An arginine on one of the target's helices is the most distinctive residue of this site, because both antibody chains reach it. The target is an HSR domain-containing protein, and the binder is a 226-residue antibody Fv.

Target sequence: MNVHEEIERLKYQMKLMRTIISKDEFPFYLFLLDHDFTEQQTRALHDVLYILNHRMKGTAAARDEHSISFYNAKVADIKLRNSLFSSPNHPLFSDAPPSYREFAAYASAVVPQDVNPDYLLMALNNQGVYPELCQLLLSQK

Starting design: VH: QVQLVQSGAEVKKPGASVKVSCKAFGYTFTSYYIHWVRQAPGQGLEWVGWIDLGKGETNYAQKFQGRVTMTRDTSISTAYMELSRLRSDDTAVYYCARSDTQLIDFAIWGQGTMVTVSS VL: DIQMTQSPSSVSASVGDRVTIACRASESIGNALNWYQQRPGKAPQLLIYAARLLNSGVPSRFSGSGSGTDFTLTINSLQPEDFATYYCQQGEKLPATFGGGTKLEIK

All structures and binding changes here come from a computational model that scores predicted interfaces, and none is measured. Numbering runs sequentially along each chain and follows no antibody scheme. Binder residues are marked heavy-chain or light-chain, and unmarked ones belong to the target. Each candidate is made from and compared with the current lead, which at first is the starting design.

The first candidate is light-chain L53F, in CDR-L2, where the leucine rests against A104, S108 and P117. The substitution is predicted to be strongly deleterious. The model finds no reliable pose, so there are no new contacts to inspect, but the ring may fit poorly in a space that suits leucine.

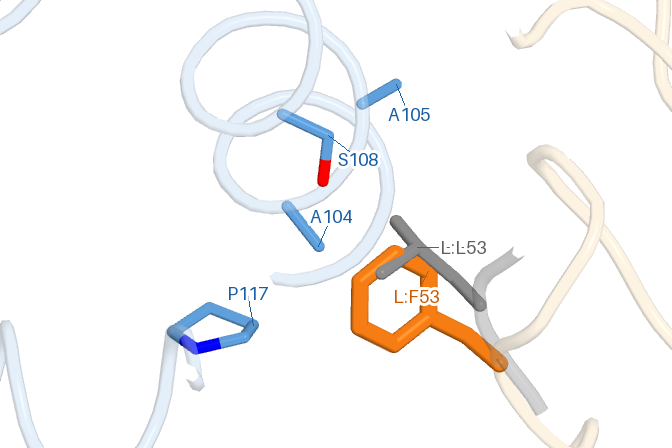
Light-chain L53F beside A104, A105, S108 and P117, with the old side chain in gray, the new one in orange and target residues in blue. Here and below, any dashes link polar atoms that lie close in one sampled model; some don't hold up in repeat predictions, and the text doesn't count them.

Next door, light-chain R52W replaces an arginine that hydrogen-bonds to the backbone of V115, in a target loop. This candidate ranks far lower. Its placement is uncertain, though a rigid indole plausibly cannot reproduce the reach and hydrogen bonding of arginine.

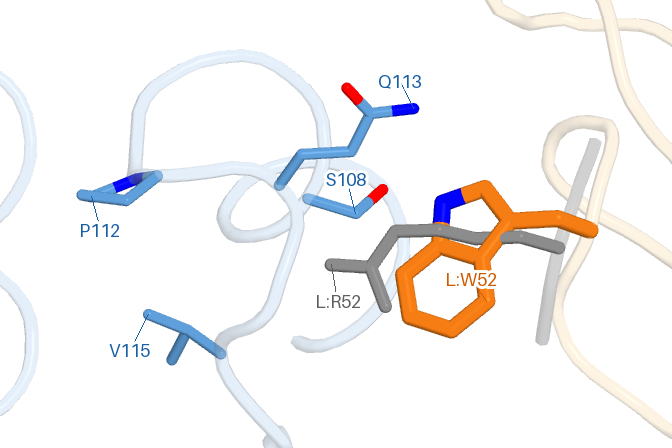
Light-chain R52W with target residues S108, P112, Q113 and V115.

In CDR-H3, heavy-chain Q102Y changes a glutamine that lies against P91 and E102. It is predicted to impair binding severely. No dependable complex emerges, so it is only an inference that an aromatic ring suits this spot less than a flexible amide.

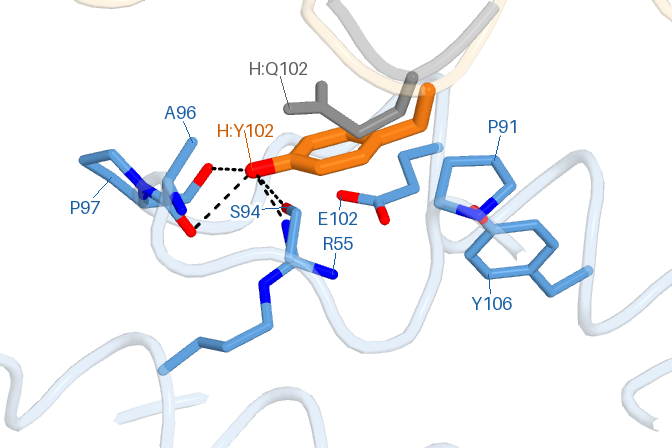
Heavy-chain Q102Y among target residues including P91, S94, E102 and Y106.

Light-chain N55E alters a CDR-L2 asparagine that hydrogen-bonds to R101, the arginine both chains reach. The substitution is predicted to be beneficial, and this candidate becomes the current lead. The glutamate forms a salt bridge with R101, which already pairs with heavy-chain D105. Elsewhere, heavy-chain L103 gains contact with A105, and light-chain N31 with A109. Matching the arginine's positive charge is the likely benefit, perhaps helped by closer seating along the helix.

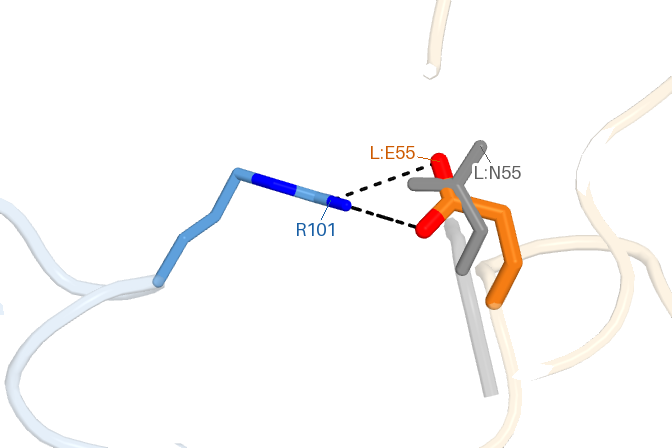
Light-chain N55E and the target's R101.

With that glutamate in place, light-chain Y49Q swaps out a framework tyrosine that leans on R101. The result is inferior by the score. Glutamine hydrogen-bonds to the side chain and backbone of R101, and heavy-chain Q102 picks up a hydrogen bond to S94. However, heavy-chain L103 loses A105, and light-chain R52 loses its bond to the V115 backbone. The new polar contacts apparently do not repay the loss of the ring and these other interactions.

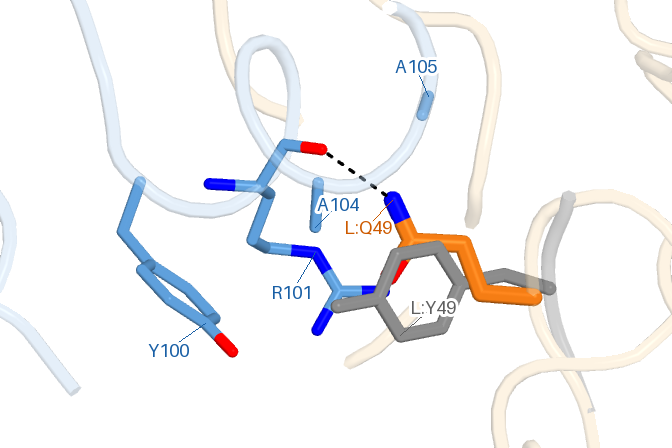
Light-chain Y49Q with target residues Y100, R101, A104 and A105.

Light-chain L53D puts aspartate in place of the leucine touching A104, S108 and P117. The candidate ranks far below the current lead. The model cannot settle on a binding mode. A shorter, charged side chain would probably give up nonpolar contact and be costly to shield from water here.

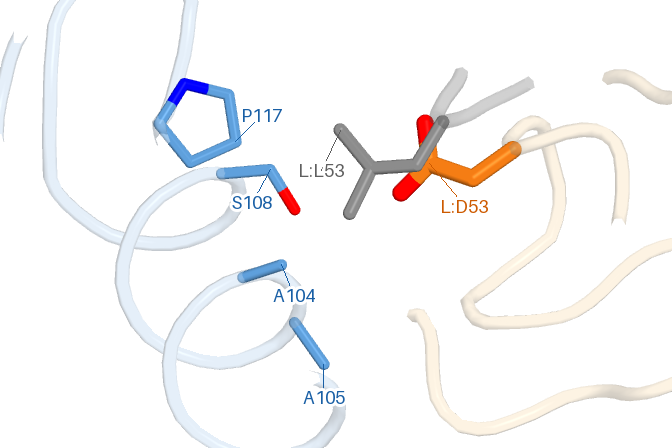
Light-chain L53D with target residues A104, A105, S108 and P117.

Heavy-chain L103H changes the CDR-H3 leucine that now lies across R101, E102 and A105. The predicted effect is strongly deleterious. No trustworthy pose is available, but the more polar imidazole may be a poor partner for alanine and the aliphatic stems of the two charged residues.

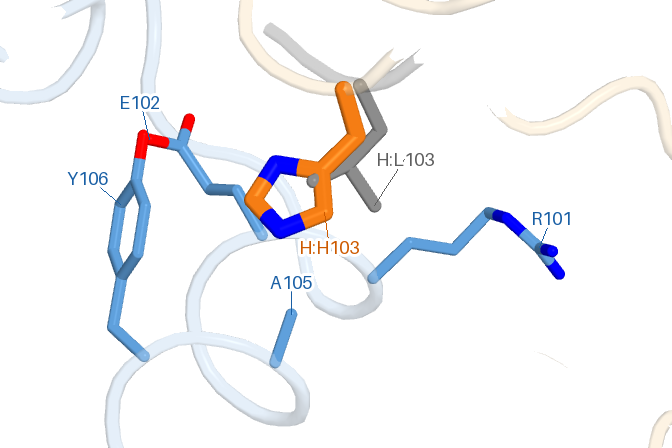
Heavy-chain L103H with target residues R101, E102, A105 and Y106.

Light-chain Y49W exchanges the framework tyrosine on R101 for tryptophan. This is predicted to improve binding, and it joins light-chain N55E in the current lead. The indole keeps the R101 contact and extends to Y100 and A104. Taken with the glutamine result, this suggests that the position rewards broad aromatic coverage of the helix more than added hydrogen bonds.

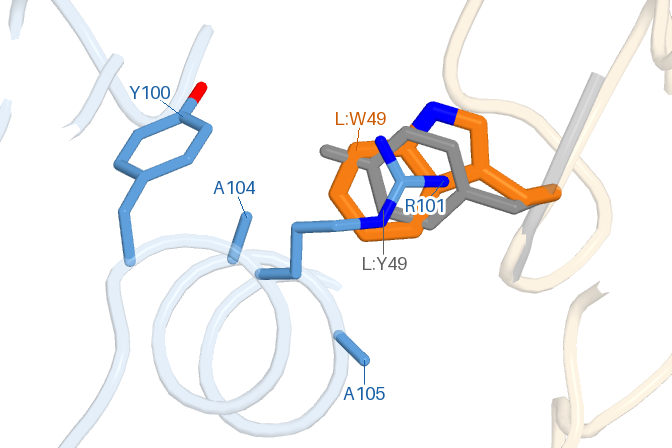
Light-chain Y49W with target residues Y100, R101, A104 and A105.

Heavy-chain L103H is then tried on this new background, where the leucine still meets R101, E102 and A105. It ranks lower than the current lead. This time the complex can be modelled, and histidine retains only the A105 contact, which supports the idea that leucine fits better along R101 and E102.

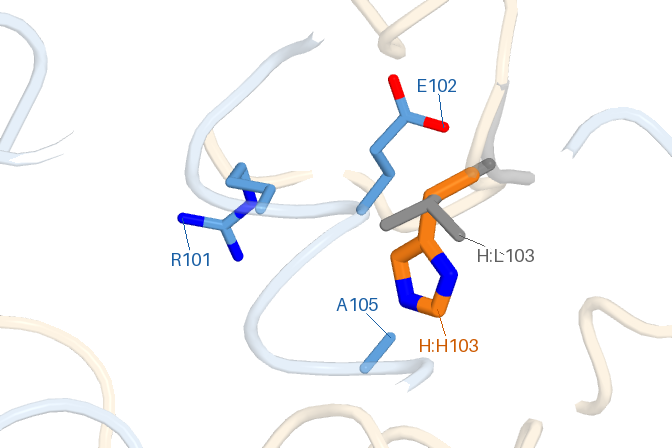
Heavy-chain L103H with target residues R101, E102 and A105.

Heavy-chain Q102F places phenylalanine where glutamine contacts P91 and E102. By the score, the candidate is inferior. The ring keeps E102 but leaves P91 for A96 and S99, and a hydrogen bond that heavy-chain D100 makes to S99 in the current lead disappears. Both aromatics tried here fare worse than glutamine, possibly because their bulk disturbs how CDR-H3 sits.

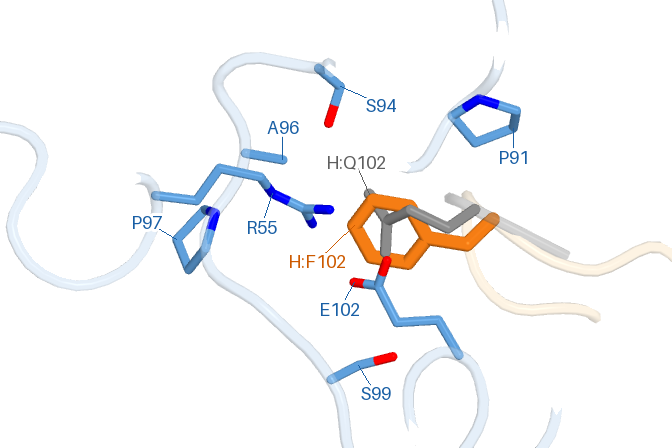
Heavy-chain Q102F among target residues including P91, A96, S99 and E102.

Heavy-chain L103A trims the leucine spanning R101, E102 and A105 to a methyl group. The substitution is predicted to impair binding. Alanine makes no consistent contact with the target, and neighboring heavy-chain Q102 loses P91. Since histidine also falls short, the position seems to need both reach and aliphatic character.

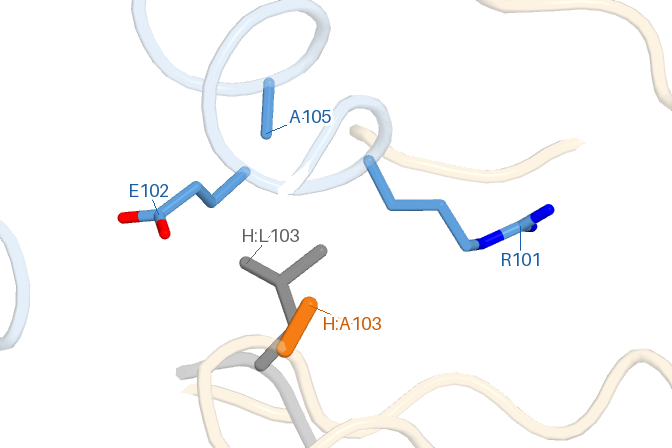
Heavy-chain L103A with target residues R101, E102 and A105.

In CDR-L1, light-chain N31F replaces an asparagine that hydrogen-bonds to S108 and the A105 backbone while touching A109. It is predicted to be deleterious. Phenylalanine keeps only the A109 contact, and light-chain R52 loses its bond to the V115 backbone. The likely cost is the missing hydrogen bonds, which a phenyl ring cannot supply.

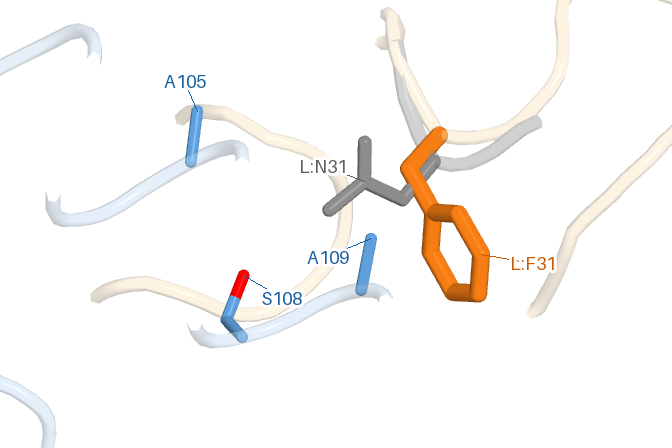
Light-chain N31F with target residues A105, S108 and A109.

Light-chain L53T introduces threonine at the leucine nestled against A104, S108 and P117. This candidate is far inferior by the score, and its binding geometry is unresolved. Threonine is neither bulky nor charged, so the result suggests that being shorter and more polar is enough to spoil the fit.

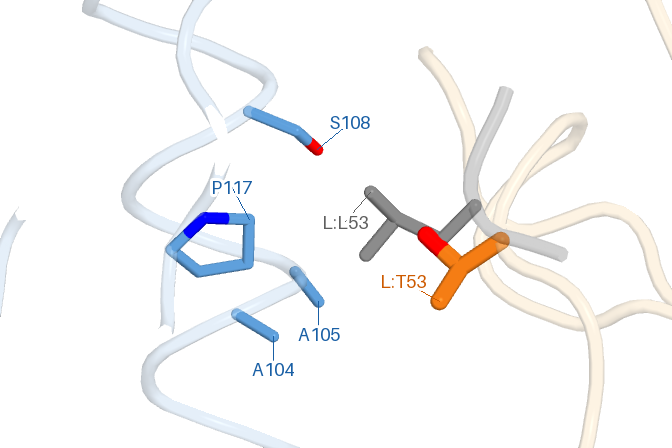
Light-chain L53T with target residues A104, A105, S108 and P117.

Light-chain R52M changes an arginine that, in the current lead, hydrogen-bonds to the backbones of S108, Q113 and V115 and also lies against S108 and Q113. Binding is predicted to be greatly impaired. The model offers no convincing arrangement of the complex. Methionine is long and flexible but cannot donate side-chain hydrogen bonds, so the guanidinium group is probably what both it and tryptophan fail to replace.

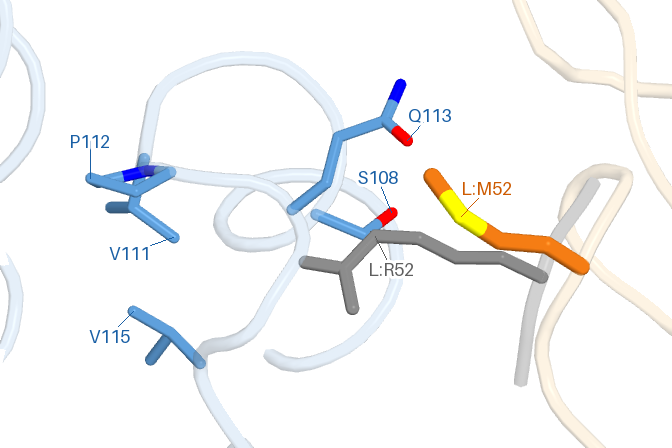
Light-chain R52M with target residues S108, V111, P112, Q113 and V115.

Light-chain G30F adds a side chain to a CDR-L1 glycine that only grazes L84. The candidate ranks higher and becomes the current lead. The phenylalanine settles against S83 and L84. It probably helps by covering a nonpolar patch that glycine leaves mostly unused, without sacrificing an existing side-chain interaction.

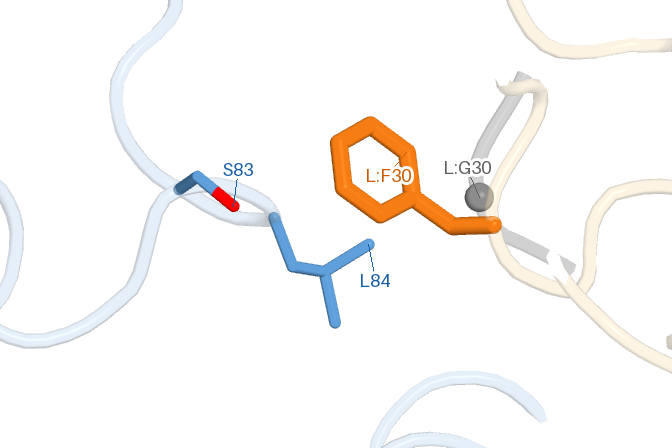
Light-chain G30F with target residues S83 and L84.

On this background, light-chain L53D again substitutes aspartate for the leucine contacting A104, S108 and P117. It is predicted to be strongly deleterious, and once more there is no reliable pose. The added aromatic contacts elsewhere apparently cannot offset a short, charged residue on this largely nonpolar patch.

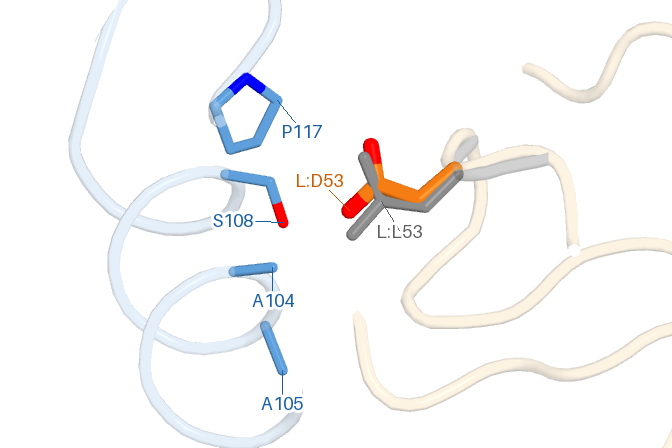
Light-chain L53D laid onto the earlier design's pose, with target residues A104, A105, S108 and P117.

The best design overall carries light-chain G30F, light-chain Y49W and light-chain N55E, with the heavy chain unchanged. It ranks far higher than the start, and its interface is predicted with confidence.

Final design: VH: QVQLVQSGAEVKKPGASVKVSCKAFGYTFTSYYIHWVRQAPGQGLEWVGWIDLGKGETNYAQKFQGRVTMTRDTSISTAYMELSRLRSDDTAVYYCARSDTQLIDFAIWGQGTMVTVSS VL: DIQMTQSPSSVSASVGDRVTIACRASESIFNALNWYQQRPGKAPQLLIWAARLLESGVPSRFSGSGSGTDFTLTINSLQPEDFATYYCQQGEKLPATFGGGTKLEIK

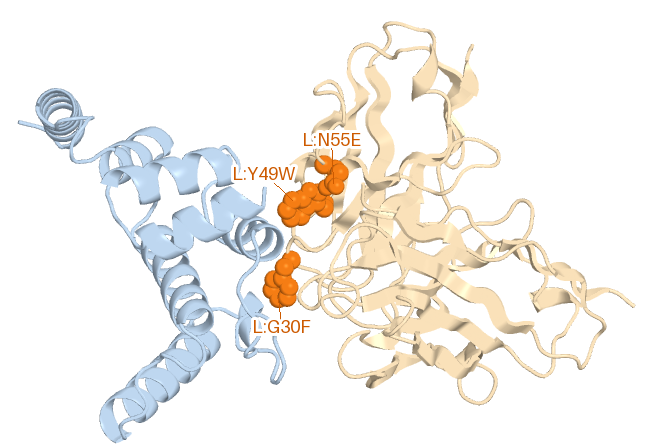
The whole final complex, with the target in pale blue, the binder in pale orange and the side chains that differ from the start as orange spheres.

For this target, the predictions favor a binder that surrounds R101 with both negative charge and nonpolar surface. Heavy-chain D105 and light-chain E55 supply the salt bridges. Light-chain W49 spreads a large aromatic face over Y100, R101, A104 and A105, while heavy-chain L103 lays an aliphatic side chain along R101, E102 and A105. Further along, the model prefers leucine at light-chain 53, against A104, S108 and P117, and phenylalanine over glycine at light-chain 30, against S83 and L84.

The favored polar residues are light-chain R52, for the loop backbone at Q113 and V115, and light-chain N31, for S108 and the A105 backbone. Heavy-chain Q102 fits against P91 and E102 while leaving heavy-chain D100 bonded to S99.

The predictions argue most consistently against changing light-chain L53 or light-chain R52, where every replacement tried carries a large penalty. They also disfavor aromatics at heavy-chain 102, histidine or alanine at heavy-chain 103, glutamine at light-chain 49 and phenylalanine at light-chain 31. Added aromatic bulk is favored where it extends an existing ring contact or reaches unused surface, and disfavored where it displaces a well-fitted leucine or a polar side chain without a ring.